# Reading the interface between a minibinder and an antitoxin

The target was an antitoxin from Bacteroidota: MDNRIQKWLFDIKISIDEIESYFATERKDFFNYKSNTMLKRAIERDLEIIGEAVNRIIKTDPKYINKISSAKRIVGLRNQVIHAYDNISDENIWSIIIKHLPILNEEVDNLIKSQQK

The starting minibinder was: SAANLTPAEREAERQALLREVSRKLDINEKILDSIMEFGETDPERLARDLAAYAKVMREFASITRRGKAL

Here is the predicted structure of the unmutated complex.
Amino acid sequence: MDNRIQKWLFDIKISIDEIESYFATERKDFFNYKSNTMLKRAIERDLEIIGEAVNRIIKTDPKYINKISSAKRIVGLRNQVIHAYDNISDENIWSIIIKHLPILNEEVDNLIKSQQK
Amino acid sequence: SAANLTPAEREAERQALLREVSRKLDINEKILDSIMEFGETDPERLARDLAAYAKVMREFASITRRGKAL
Repeated sequence: MDNRIQKWLFDIKISIDEIESYFATERKDFFNYKSNTMLKRAIERDLEIIGEAVNRIIKTDPKYINKISSAKRIVGLRNQVIHAYDNISDENIWSIIIKHLPILNEEVDNLIKSQQK
Repeated sequence: SAANLTPAEREAERQALLREVSRKLDINEKILDSIMEFGETDPERLARDLAAYAKVMREFASITRRGKAL
């Protein structure tokens, strides 16, 4: 594995772990998320880091698009469609948090583990 | 009104709203998937998908108002 791809996989993992840590003492609840501006900004920053890392991995080795099932959603949703409506909606981010981050976390864990022979 | 609800009734209504949010998120995701898949190549589908997205966003706004009233 390219050393840069390995670094970016760890960046993704660290950022996912950080997002999950925000919910360690609070249940995942959409109304609590929507009303907490500090939480929203922290999660948005971590999602920017994740999206950039995914984009750099795919750009460096395009075969990874088949190994990261949510890649187009995480990169494309933030950059292509939602800009037409000015801002990423709380609802779209919440869907990423609840549905797609757990899948990405497992995929990244498997990719990291497969390279640590 | 929400002011007349017991704490248990208020929590039950909140959980019902959260279930409604979950259903709308599933619908919204399918709309966004369609936009991402077809939006650059099928302008008639894009127009329908954007109308559906706007409708779902208005429904989320309604749910948010009801949640704030609890």

All structures and outcomes here came from computation, and none was measured.

## The basic patch and the acidic patch

The predicted effect of E29W on binding was detrimental. On the binder's first helix, Glu29 had formed salt bridges with target Arg73 and Lys99 and a hydrogen bond with His100. The mutant could not be placed reliably, perhaps because a bulky, neutral ring cannot answer those positive charges.

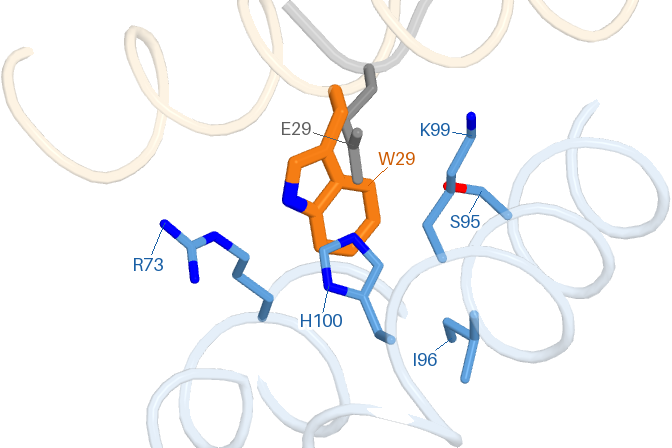
E29W near target Arg73, Lys99 and His100, with the old side chain gray, the new one orange and target residues blue. Throughout, dashed lines are the polar contacts of just the one model drawn; some don't hold up in repeat predictions, and the text doesn't count them.

The M57R mutant had improved predicted binding and became the template, the design on which further edits were made. On the second helix, Met57 had only grazed target Ser89 and Glu91. Arginine formed salt bridges with Asp86 and Glu91 and a hydrogen bond with Ser89, suggesting that this acidic patch suited a long, positive side chain.

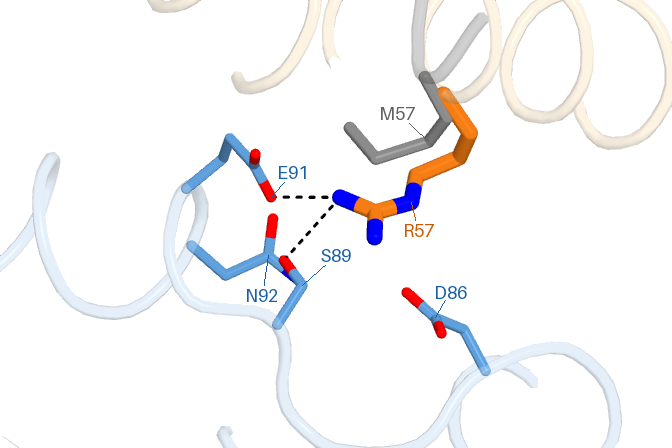
M57R beside target Asp86, Ser89 and Glu91.

## The middle of the interface and the Phe31 end

L32R+F60V+G67I was predicted to bind far more loosely than the template, and gave no dependable pose. Binder Leu32 had rested on target Ile82 and Asn92, and Phe60 on Glu91, while Gly67 lay near Phe31. Burying a charge at position 32 may have been costly, but no edit was tested alone.

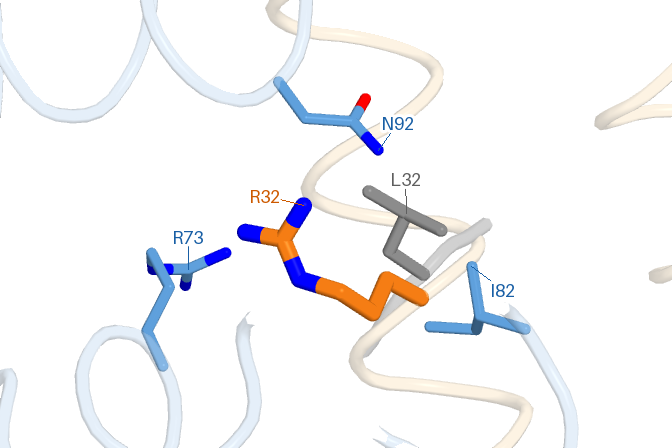
L32R laid onto the template's pose, near target Arg73, Ile82 and Asn92.

Once I63A+T64Y was in the sequence, predicted affinity was lower. Near the end of the second helix, alanine gave up most of Ile63's contact with target Phe31, while Tyr64 met target Lys34 as threonine had. Reduced cover for the aromatic ring was a plausible cause, although contacts with target Asn32 and Val81 also vanished.

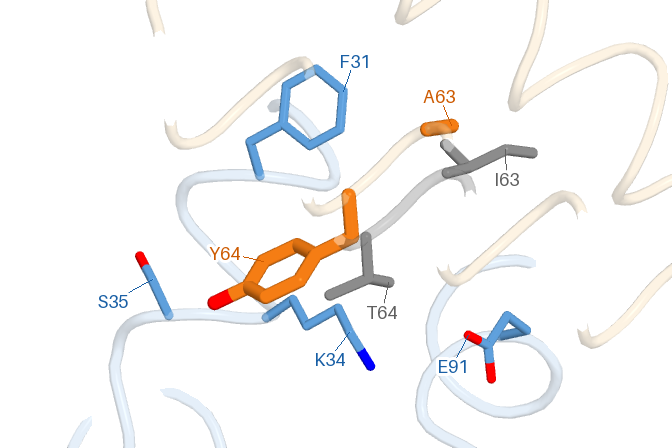
I63A+T64Y near target Phe31 and Lys34.

## Around target Arg27, Arg73 and Asn79

The bottom line on Q15E+M36L+R57M was improved predicted binding, making it the new template. On the first helix, Glu15 gained a salt bridge with target Arg27, which glutamine had hardly reached. Leu36 lay against target Arg73 and Asn79, where methionine had met Asn79 and Ile82. Binder Arg57's salt bridges were lost, so one or both of the other edits presumably outweighed that cost.

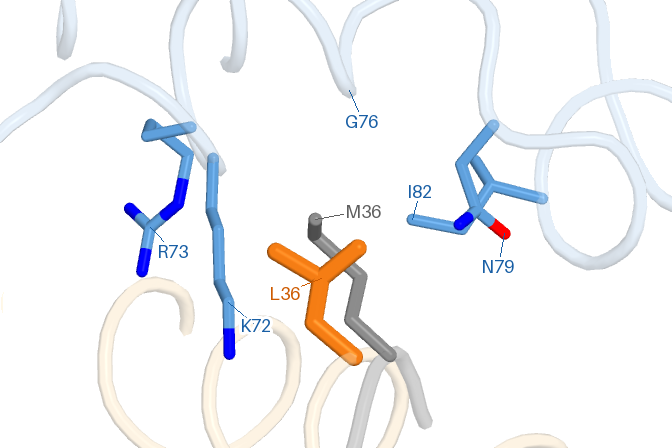
M36L among target Arg73, Asn79 and Ile82.

Predicted binding with L18K+F60H worsened sharply, and no reliable complex emerged. Binder Leu18 had packed against target Asp29 and Phe31, and Phe60 against Glu91. Both edits put polar groups in place of hydrophobic ones, and the nearby acids apparently could not compensate.

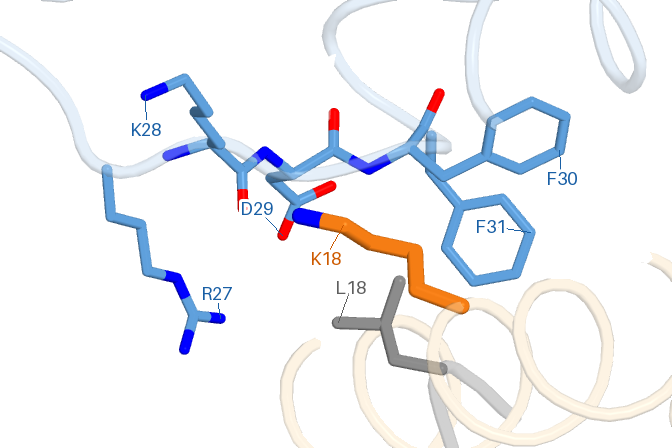
L18K laid onto the template's pose, near target Asp29, Phe30 and Phe31.

The effect of E29D+L36M+T64D on modelled binding was unfavorable. The shorter Asp29 paired with target Arg73 and Lys99 but lost glutamate's packing against Lys99 and His100 and its backbone hydrogen bond with Arg73. Binder Met36 lacked leucine's contact with target Asn79, while Asp64 still touched Lys34. Keeping the charge pairs seemed insufficient.

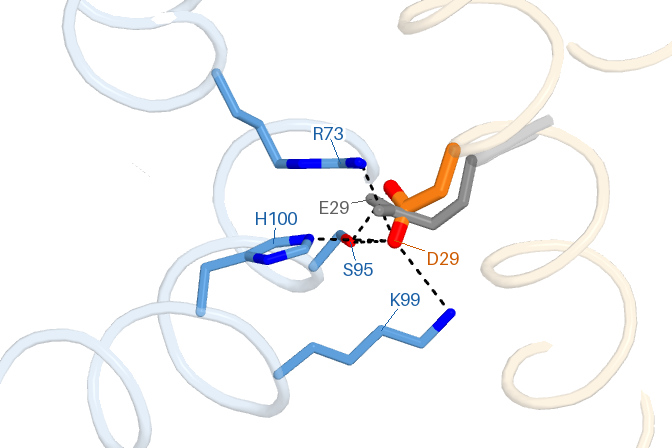
E29D beside target Arg73, Ser95, Lys99 and His100.

In predicted binding, the L36M+L46M mutant was impaired. Binder Leu36 had contacted target Arg73 and Asn79, and Leu46, on the second helix, had contacted Val81. Neither methionine kept a steady partner, possibly owing to greater flexibility, and contacts with target Tyr85 and Asn92 were lost too.

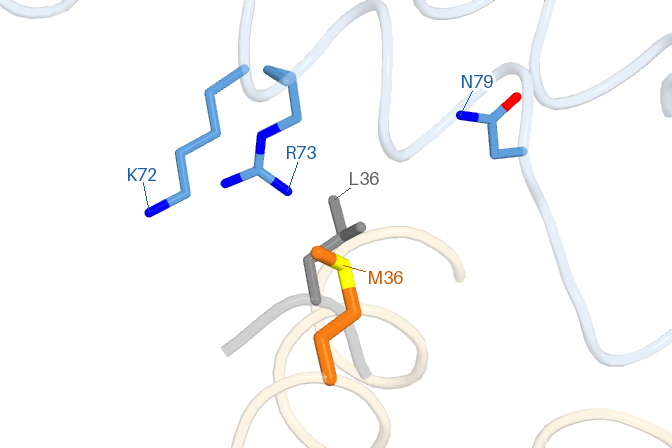
L36M near target Lys72, Arg73 and Asn79.

L36M alone was computed to bind far more loosely than the template. Methionine left target Arg73 and Asn79 for Gln80, and binder Glu29 lost its backbone hydrogen bond with Arg73. This isolated position 36, where branched leucine probably fitted better. The contacts did not explain why the edit cost more alone than in combination.

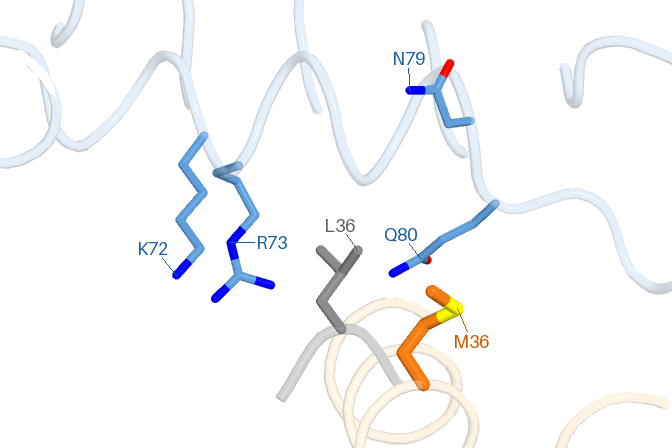
L36M with target Arg73, Asn79 and Gln80.

## The surface around target Glu91 and Tyr85

With V21F+M57R in the sequence, expected affinity was higher, and this mutant became the template. On the first helix, Val21 had touched only target Phe30, whereas the larger phenylalanine also reached Glu91 and Trp94. Binder Arg57 recovered its bonds to Asp86, Ser89 and Glu91. Arginine had helped alone earlier, but phenylalanine's share was not isolated.

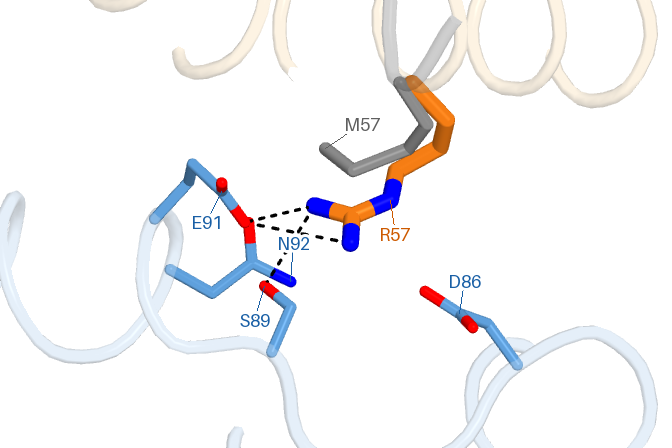
M57R facing target Asp86, Ser89 and Glu91.

For D26W+L32T+Y53D, the bottom line was poorer predicted binding. Trp26 lost aspartate's salt bridge with target Lys99, and Thr32 kept Arg73 but no longer reached Ile82. Binder Tyr53 had lain against target Tyr85 and hydrogen-bonded to Asp86 and Asn92. Aspartate there made no lasting contact, being shorter and perhaps repelled by Asp86.

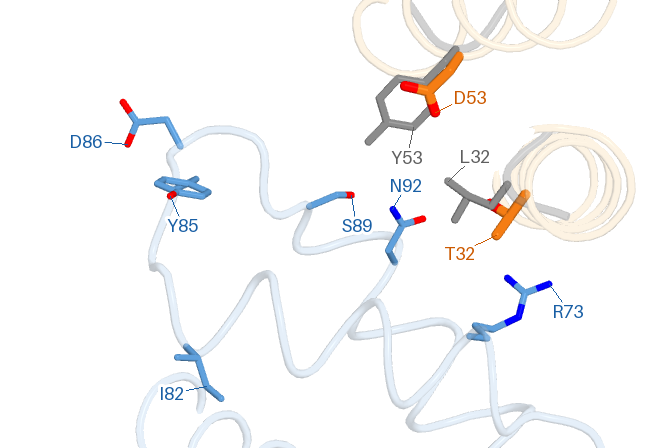
Y53D and L32T near target Ile82, Tyr85, Asp86 and Asn92.

## The target's loops at Asp29 and Asp86

Modelled binding with R14K worsened. Early in the first helix, Arg14 had paired with target Asp29, leaned on Phe31 and hydrogen-bonded to Asn32. Lysine kept only the salt bridge, and binder Glu15 lost its pairing with target Arg27. Arginine's broad guanidinium group apparently supplied more than charge.

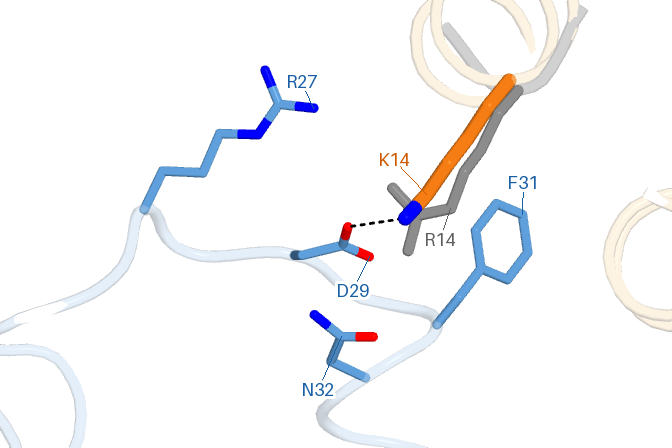
R14K among target Arg27, Asp29, Phe31 and Asn32.

The computed effect of N28Q+R57Q+G67I on binding was detrimental. Neutral Gln57 kept the hydrogen bond to target Ser89 but lost the salt bridges with Asp86 and Glu91, a likely contributor. Binder Gln28 moved its hydrogen bond from target Asn92 to the backbone of Glu91. Binder Ile67 gained contact with target Phe31, while binder Arg14 lost it.

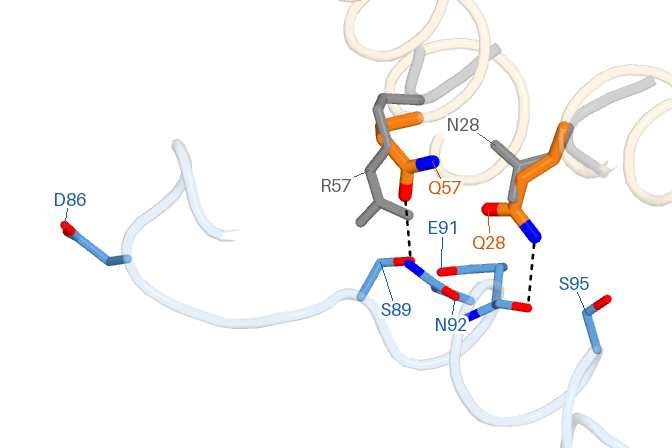
R57Q and N28Q near target Asp86, Ser89, Glu91 and Asn92.

## Hydrophobic contacts along the binder's helices

Binding-wise, the L50P mutant was predicted to be severely impaired. Binder Leu50 had rested against target Tyr85, and the mutant had no trustworthy pose. Proline lacks the backbone hydrogen needed within a helix, so it probably distorted the second helix as well as removing that contact.

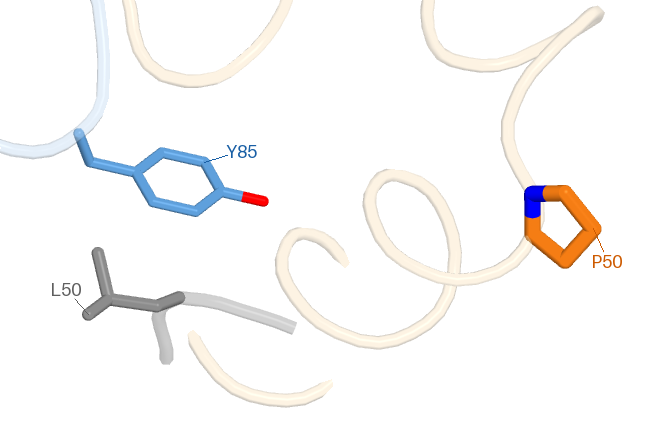
L50P laid onto the template's pose, beside target Tyr85.

L36Q was expected to bind much more loosely than the template. Glutamine traded leucine's packing against target Arg73 and Asn79 for a hydrogen bond to the backbone of Lys72. As with methionine, binder Glu29 lost its backbone bond with Arg73, suggesting that leucine's shape helped seat this stretch of helix.

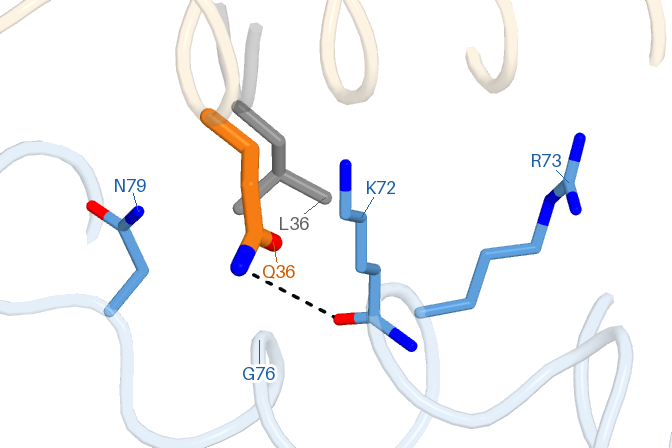
L36Q near target Lys72, Arg73 and Asn79.

Once L25S+Y53F+R57K was in place, predicted affinity was far lower. Binder Leu25 had spanned target Glu91, Ser95 and Lys99, but serine only hydrogen-bonded to Lys99. Lacking the hydroxyl, binder Phe53 scarcely reached target Asn92, and Lys57 found no stable partner despite its charge. Any of these losses could have mattered.

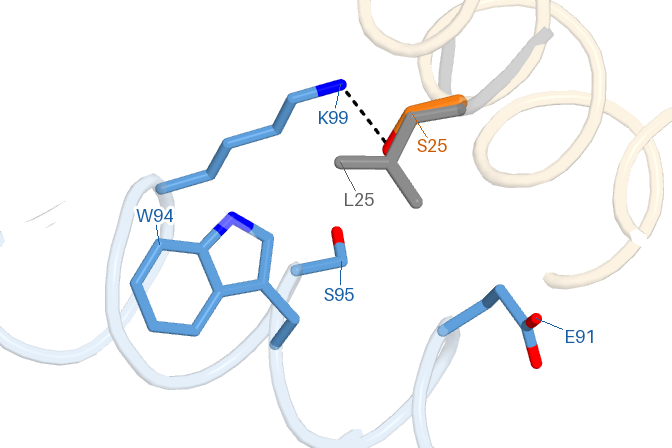
L25S among target Glu91, Trp94, Ser95 and Lys99.

The verdict on L25N+I35Y+G67S was poorer modelled binding. Asn25 hydrogen-bonded to the backbone of target Glu91 but lost leucine's reach to Ser95 and Lys99. Binder Tyr35 merely brushed target Val81 and Ile82, where isoleucine had packed. Binder Ser67 gained contact with target Phe31, seemingly too little to offset the lost aliphatic packing.

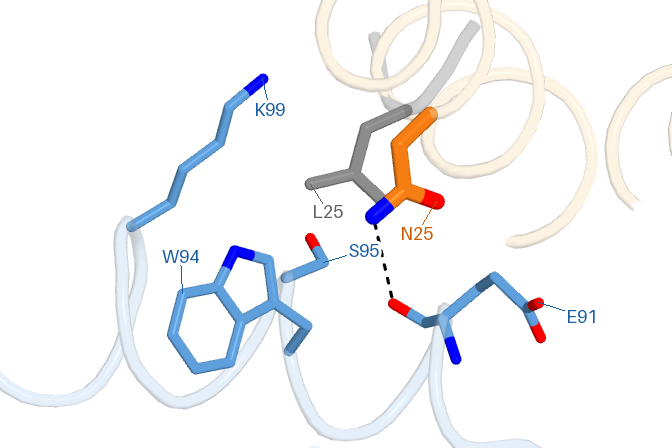
L25N beside target Glu91, Ser95 and Lys99.

## The whole interface

The best design carried Q15E+V21F+M36L+M57R and was predicted to bind far better than the start, with a confidently modelled interface: SAANLTPAEREAEREALLREFSRKLDINEKILDSILEFGETDPERLARDLAAYAKVRREFASITRRGKAL

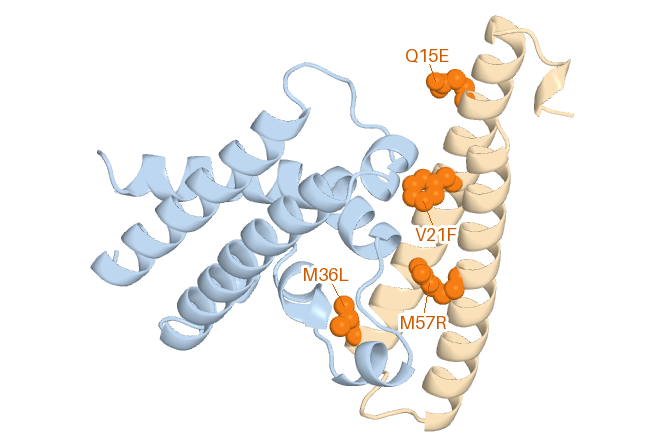
The final complex, with the target pale blue, the binder pale orange and side chains that differ from the start as orange spheres.

The predictions favored a binder that matched the target's charged patches. The clearest cases were arginine at 57 facing target Asp86 and Glu91, arginine at 14 facing Asp29 and Phe31, and glutamate at 29 facing Arg73 and His100. Binder Glu15, Asp26 and Asp33 also formed salt bridges, though none was tested alone.

For packing, they strongly favored leucine at 36, against target Arg73 and Asn79. Combined edits gave less direct support to leucines at 18, 25, 32 and 46, isoleucines at 35 and 63, phenylalanines at 21 and 60, and a hydrogen-bonding tyrosine at 53.

They disfavored methionine or glutamine at 36, tryptophan at 29, lysine at 14 and proline in place of Leu50. Mutants that swapped hydrophobic contact residues for polar ones also had weaker predicted binding, even when they gained a hydrogen bond.